The target is a phage tail assembly protein from an unclassified Crossiella, possibly a single domain of it.

Target sequence: MTSFTLADLHAEMERQFGDFTYTTEAGPVRLRAVLRLPEADRSKVEQLLSSLDGSTTRTTNDTMAVMRHVLCLCADQPDRLFTELDAQPEAAALVLVLFQRWAEHTQPGEASRSAS

Starting minibinder: SKKKSAYRRYSFIFGKDLELIANGSMETDDWDEIKKEEEKIKKKYGEDSYIVILVVLTNLKYKKKKNQ

Structure prediction before any mutation:
Amino acid sequence: MTSFTLADLHAEMERQFGDFTYTTEAGPVRLRAVLRLPEADRSKVEQLLSSLDGSTTRTTNDTMAVMRHVLCLCADQPDRLFTELDAQPEAAALVLVLFQRWAEHTQPGEASRSAS
Amino acid sequence: SKKKSAYRRYSFIFGKDLELIANGSMETDDWDEIKKEEEKIKKKYGEDSYIVILVVLTNLKYKKKKNQ
Repeated sequence: MTSFTLADLHAEMERQFGDFTYTTEAGPVRLRAVLRLPEADRSKVEQLLSSLDGSTTRTTNDTMAVMRHVLCLCADQPDRLFTELDAQPEAAALVLVLFQRWAEHTQPGEASRSAS
Repeated sequence: SKKKSAYRRYSFIFGKDLELIANGSMETDDWDEIKKEEEKIKKKYGEDSYIVILVVLTNLKYKKKKNQ
């Protein structure tokens, strides 16, 4: 059948832009793809990321703070997420790796990019 | 619709000591261009860096037809 409903469209969008799930001891945290954020939050993410572009005074700390802020906007349970990560001595590295994996998972344009 | 969907790619490269080495962005309509740039970045900084690449759609830009 060639019928394609709004529900089918939502299901297709979910497959292509599905959320990234990180499981904490307190339960799961869903990190939404940027496309799935409310419009105001999407704009703030772009503003934060663009503020780092081309800056001659940007530091590692400024970049990590932006990454934390972006994850906070994307997470359905940001307090749960950072309570666990910030309890670790390696918090900065863990945030960076989480951001990296979230970004790879939610990348547009490819249905399944890291098959391994 | 204002602008066609276009990709914007942000990149941040950190050394193993978590020190920011480089960052940048580009905007394109061509996914192959994004992949080519990603490979260039990986070749330039190697496997000993944390390479963060985030690609977003830029179709969220607002442009009023007549008044702006």

Every structure and outcome described here is a computational prediction, and nothing about binding has been measured.

The first variant changes the binder's valine 56 to isoleucine, and predicted affinity is higher. On the third strand, valine rests against the target's Val34. Isoleucine keeps that contact and also reaches the target's Glu46, so its extra carbon plausibly fills spare room. This becomes the running best.

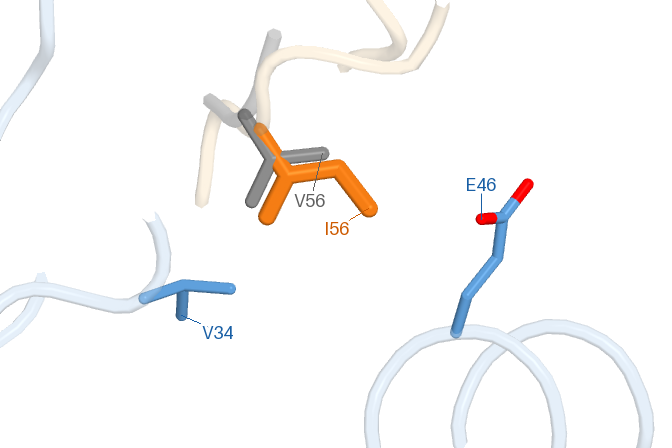
Valine 56 to isoleucine beside target Val34 and Glu46, with the old side chain gray, the new one orange and target residues blue. Only one of the repeated predictions is pictured each time, with dashes for its possible hydrogen bonds; only those that persist from model to model count as bonds in the text.

Next we change arginine 8 to tyrosine and glutamate 19 to tyrosine, and computed binding goes down. Position 8 trades a glancing contact with the target's Ser50 for one with its Asp53, while position 19 still just brushes its Thr60. Neither ring finds a real seat, and the binder's Tyr10 loses its hydrogen bond to target Ser50.

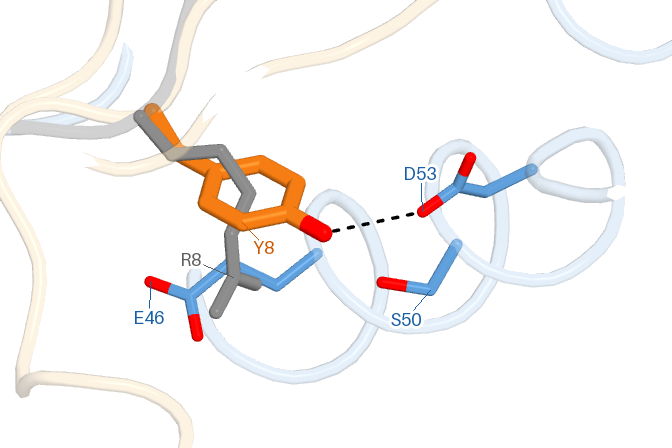
Arginine 8 to tyrosine, with target Glu46, Ser50 and Asp53.

Glutamate 38 to leucine, in the binder's first helix, is computed to be unfavorable. Glutamate grazes the target's Gln107, whereas leucine has no lasting partner, and the binder's Leu60 leaves target Arg42. Perhaps this peripheral site suits a polar side chain.

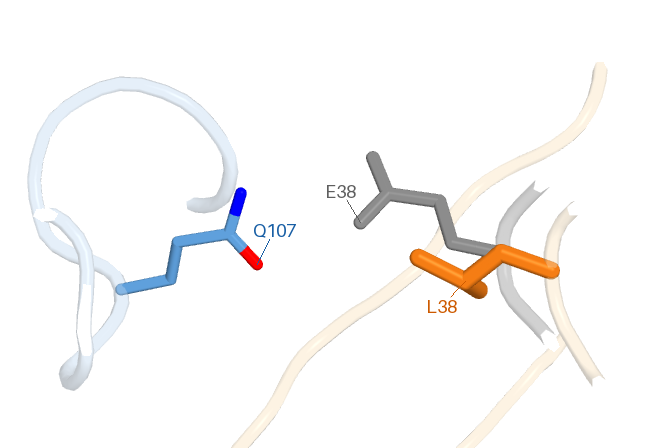
Glutamate 38 to leucine, near target Gln107.

In the same helix, tryptophan 31 to phenylalanine leaves predicted binding about the same. Tryptophan lies against the target's Gln107 and Pro108, while the smaller ring only skims Gln107. That fuller contact seems dispensable, but with no gain we keep tryptophan.

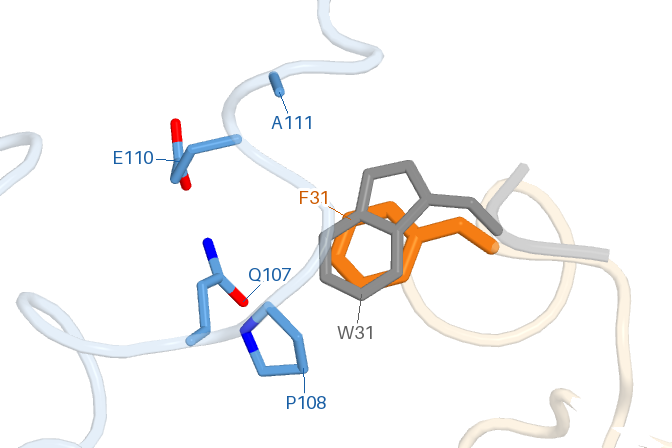
Tryptophan 31 to phenylalanine, with target Gln107, Pro108 and Glu110.

Combining leucine 20 to asparagine with glutamate 38 to leucine is predicted to diminish binding sharply. The binder's loop residue Leu20 normally nestles against the target's Thr60 and Thr63, with a backbone hydrogen bond to Thr60. The variant cannot be placed reliably. Since the edit at 38 costs less alone, the polar asparagine probably adds to the damage.

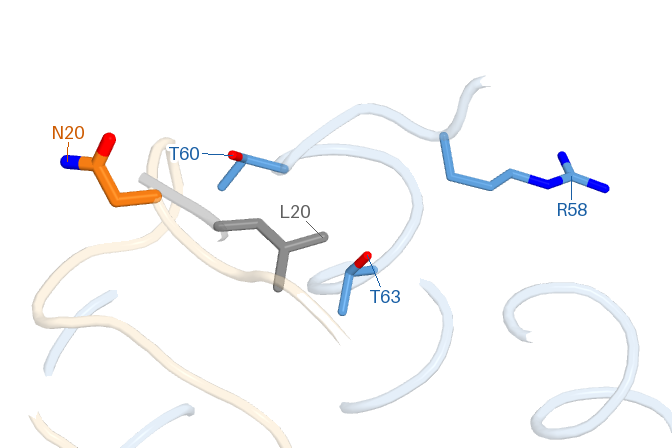
Leucine 20 to asparagine, laid onto the earlier design's pose, with target Arg58, Thr60 and Thr63.

A variant with leucine 20 to tryptophan and lysine 35 to glutamate ranks far lower. Its position on the target is uncertain. Tryptophan may be too bulky for leucine's place by the target's threonines, but the charge reversal at binder position 35, which lightly touched target Gln107, could also matter.

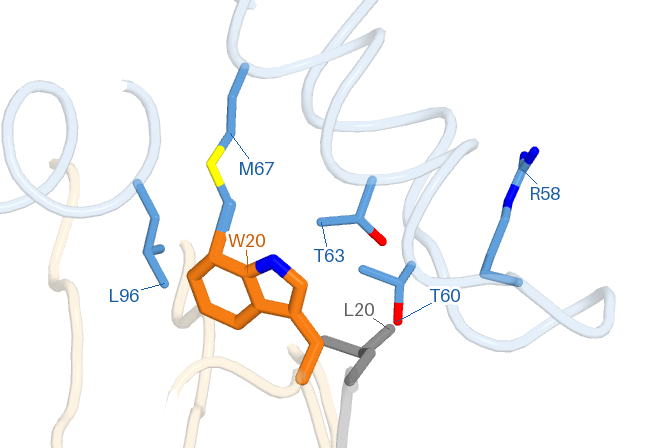
Leucine 20 to tryptophan, with target Arg58, Thr60 and Thr63.

With serine 25 to valine and valine 52 to lysine, computed binding goes down steeply. Position 25, on the second strand, swaps its hydrogen bond to the target's Asp53 for simple packing. The binder's Val52 sits among target Met67, Leu96, Phe99 and Gln100, whereas lysine makes only a backbone hydrogen bond to Gln100, and the whole binder shifts. A charge in this greasy patch is the likelier culprit, though the edits are not separated.

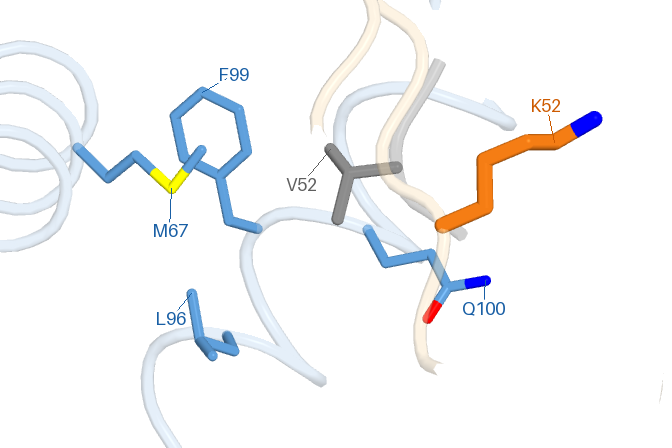
Valine 52 to lysine, with target Met67, Leu96, Phe99 and Gln100.

Phenylalanine 14 to methionine gives a lower predicted affinity. From the first strand, the ring spans the target's Thr60, Thr63, Met64, Met67 and Leu96. Methionine holds only Thr63 and Leu96, and neighboring contacts rearrange. Being hydrophobic is apparently not enough: the site seems to reward a broad ring.

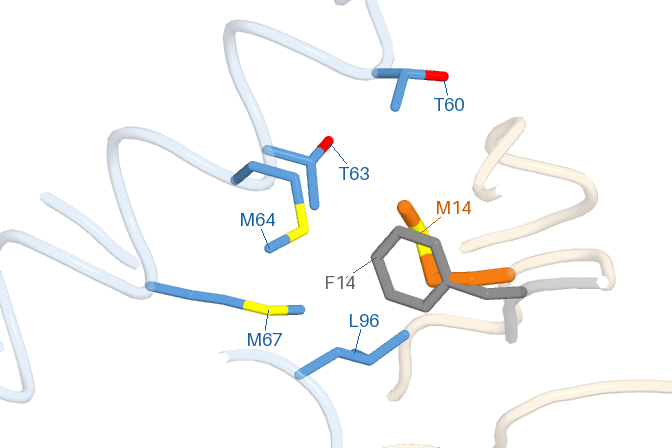
Phenylalanine 14 to methionine, with target Thr60, Thr63, Met64, Met67 and Leu96.

Changing glutamate 19 to valine is computed to be strongly unfavorable. No dependable binding arrangement emerges, although glutamate only grazes the target's Thr60. The contacts do not explain this; a branched side chain might alter the binder's loop.

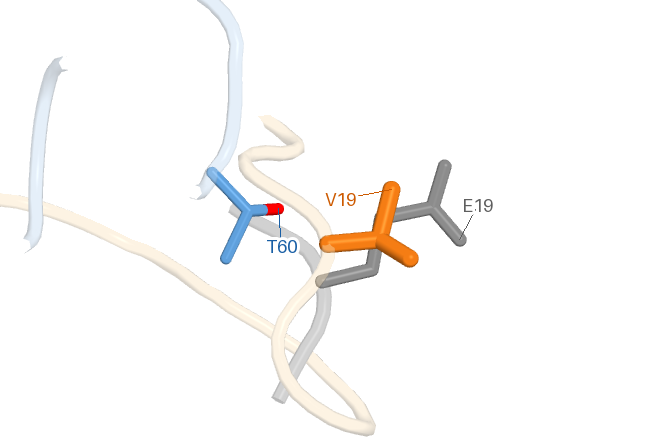
Glutamate 19 to valine, near target Thr60.

Arginine 8 to tyrosine, together with serine 25 to tyrosine, ranks much lower. Neither ring settles on the target, and position 25 loses its hydrogen bond to target Asp53. The earlier variant with binder Tyr8 suffered less, hinting that a large ring fits poorly at 25, though neither edit is tested alone.

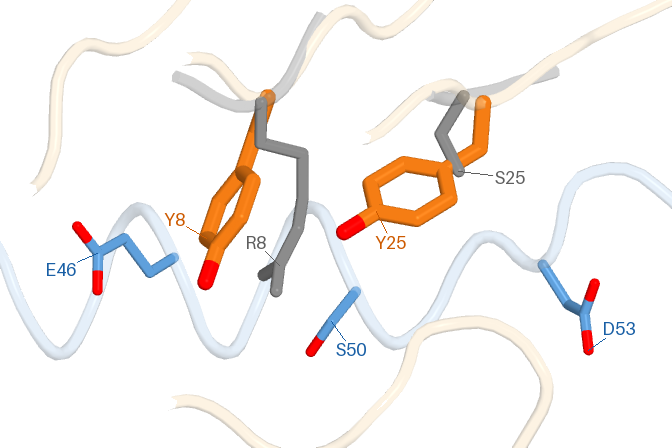
Serine 25 to tyrosine and arginine 8 to tyrosine, with target Glu46, Ser50 and Asp53.

Phenylalanine 12 to threonine is predicted to diminish binding. This first-strand ring bridges the target's Leu49, Leu52, Thr63 and Met67, while threonine reaches only Met67. The small, polar replacement probably leaves a hydrophobic hollow underfilled, and adjustments in the nearby loop do not compensate.

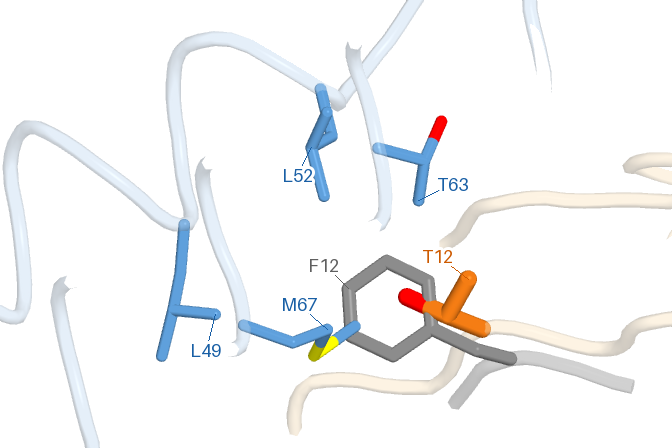
Phenylalanine 12 to threonine, with target Leu49, Leu52, Thr63 and Met67.

When we change serine 25 to asparagine and isoleucine 51 to histidine, predicted affinity is lower. Position 25 still hydrogen-bonds to the target's Asp53, and the backbone at 51 to its Gln100. However, the binder's Leu54 and Leu60 lose touch with target Leu49 and Arg42, respectively. The cost may be indirect, and cannot be assigned to either edit.

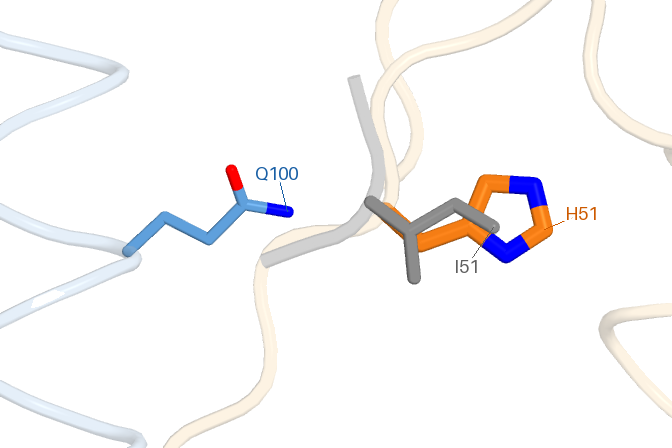
Isoleucine 51 to histidine, beside target Gln100.

For phenylalanine 14 to lysine with glycine 24 to threonine, computed binding goes down drastically. The prediction yields no trustworthy complex. Lysine would bring a charge to the target's Met64, Met67 and Leu96, where even methionine falls short. Adding a side chain at binder position 24, close to target Asp53, may contribute too.

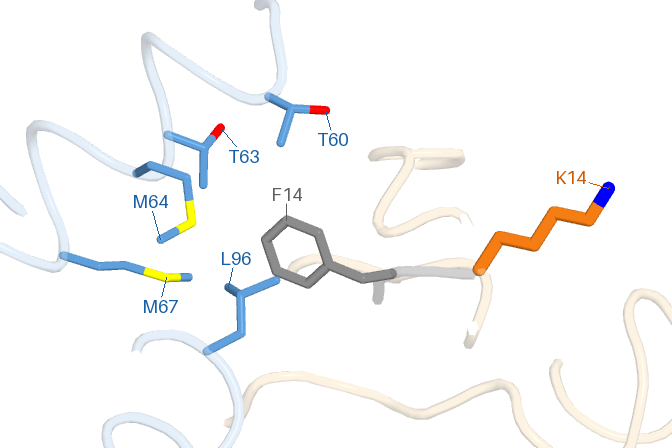
Phenylalanine 14 to lysine, with target Thr60, Thr63, Met64, Met67 and Leu96.

Pairing leucine 18 to isoleucine with isoleucine 56 to arginine is computed to be highly unfavorable. Again the binder's placement is unresolved. Its loop residue Leu18 had covered the target's Ala92 and Ala93, and its Ile56 had met target Val34 and Glu46. Altered branching could spoil the first fit, or a long, charged side chain the second.

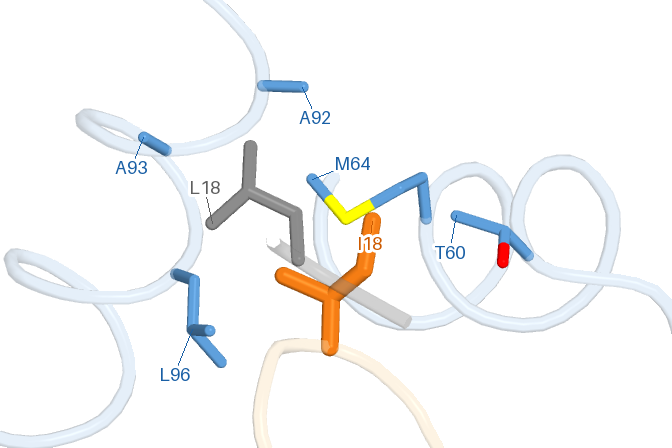
Leucine 18 to isoleucine, with target Ala92, Ala93 and Leu96.

Valine 55 to isoleucine ranks about level with the running best. Valine contacts the target's Pro108, and isoleucine adds its Gln107. Extra contact along this target loop brings no evident benefit, so valine stays.

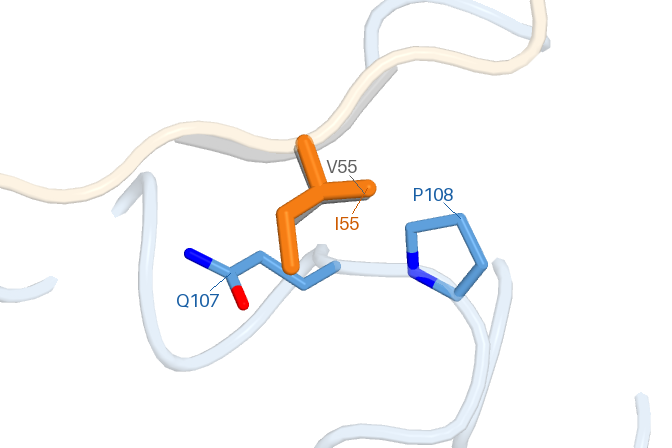
Valine 55 to isoleucine, with target Gln107 and Pro108.

With leucine 20 to methionine and tryptophan 31 to serine, predicted affinity is far lower. Methionine only skims the target's Arg58, Thr60 and Thr63, and the backbone hydrogen bond disappears. Serine abandons target Gln107 and Pro108, just grazing Arg113. The binder's Phe12 and Phe14 also lose some packing. Both ends of the interface loosen, so either edit could be responsible.

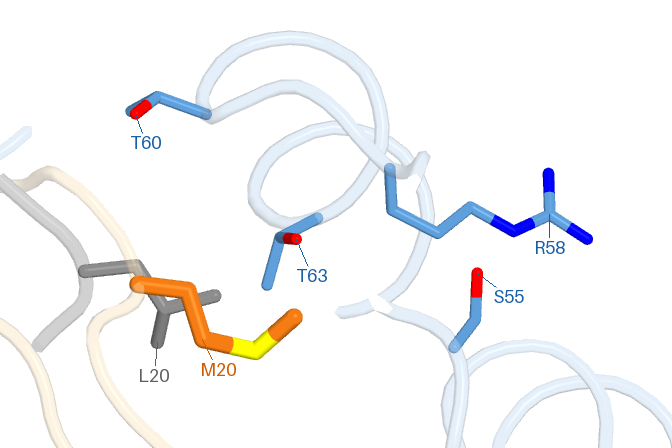
Leucine 20 to methionine, with target Arg58, Thr60 and Thr63.

Leucine 60 to glutamate, in the binder's second helix, leaves computed binding essentially unchanged. Leucine leans on the target's Arg42, but glutamate forms no stable contact despite the opposite charge. That interaction appears to matter little, and leucine is retained.

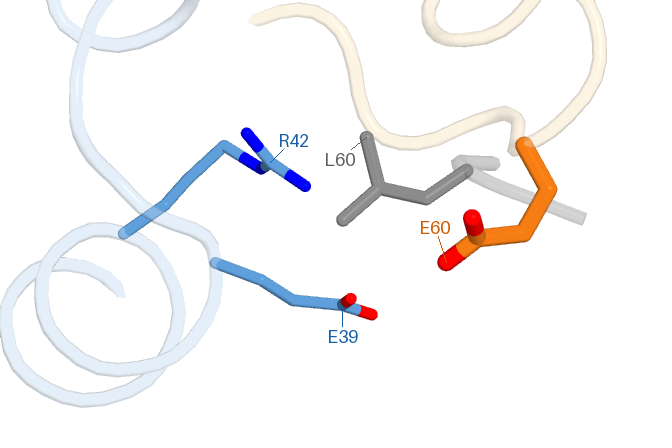
Leucine 60 to glutamate, with target Glu39 and Arg42.

Serine 25 to glutamate makes little difference to predicted affinity. The hydrogen bond to the target's Asp53 gives way to a close approach of like charges. We might expect a penalty, so the bond is probably not essential. The running best stands.

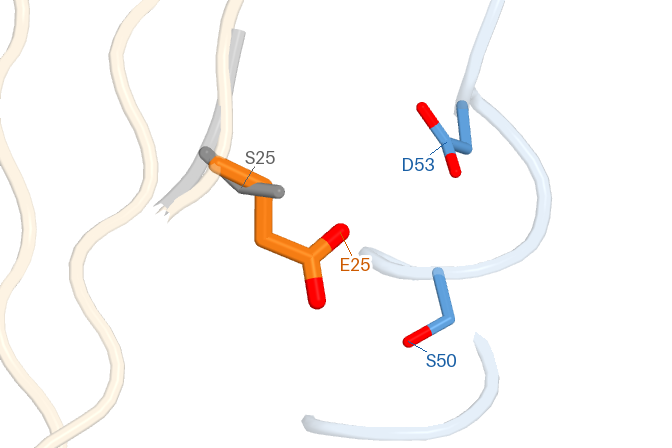
Serine 25 to glutamate, with target Ser50 and Asp53.

Serine 25 to threonine, combined with tyrosine 50 to isoleucine, is predicted to boost binding. Threonine rests against the target's Asp53 instead of hydrogen-bonding to it. On the third strand, isoleucine keeps tyrosine's contact with target Leu96 but gives up Val97, and the binder's Leu60 moves from target Arg42 to Leu35. Both new residues tend to favor strands, which may help, but the contacts do not clearly explain the gain and neither edit can be credited alone. Both are carried forward.

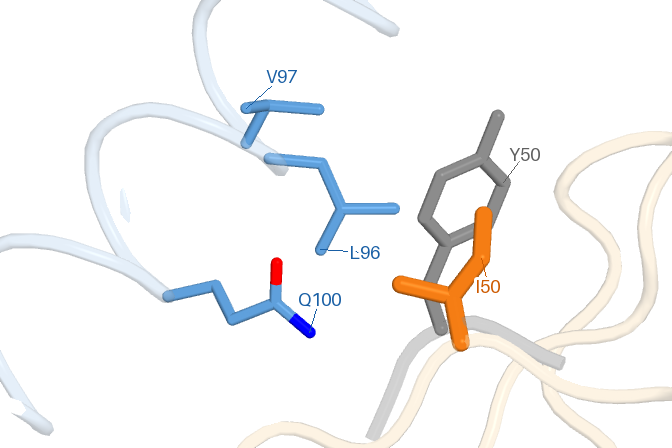
Tyrosine 50 to isoleucine, with target Leu96, Val97 and Gln100.

This variant is the best overall, ranking higher than the start with a confidently predicted interface. It carries serine 25 to threonine, tyrosine 50 to isoleucine and valine 56 to isoleucine.

Final sequence: SKKKSAYRRYSFIFGKDLELIANGTMETDDWDEIKKEEEKIKKKYGEDSIIVILVILTNLKYKKKKNQ

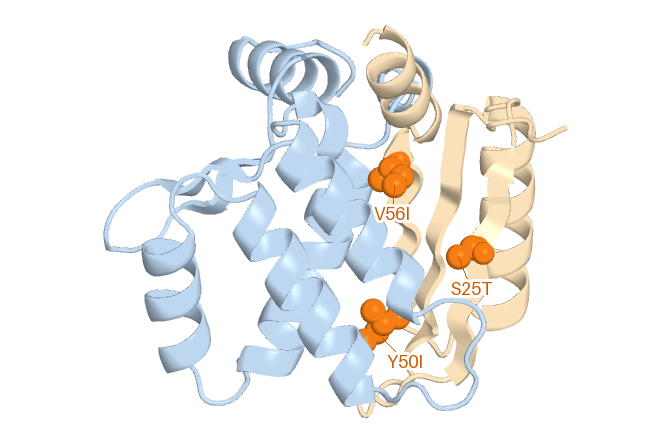
The final complex, with the target pale blue, the binder pale orange and the side chains that differ from the start as orange spheres.

So what does this target want? The predictions favor hydrophobic side chains presented from strands. Broad rings suit binder positions 12 and 14, covering the target's Leu49, Leu52, Met64, Met67 and Leu96. Compact nonpolar residues suit binder position 52, against target Met67 and Phe99, and position 56, where isoleucine is preferred beside target Val34. Threonine at 25 and isoleucine at 50 are favored as a pair. The best design also keeps hydrogen bonds from its Tyr10 to target Ser50, and from its backbone at 20 and 51 to target Thr60 and Gln100.

The predictions argue for preserving the binder's Leu18, Glu19 and Leu20 loop and against putting charges at 14, 52 or 56, though most of that evidence comes from paired edits. They also disfavor shrinking the rings at 12 and 14, or making Glu19 or Glu38 hydrophobic. Binder positions 31, 55 and 60 tolerate some change, but those substitutions bring no predicted gain.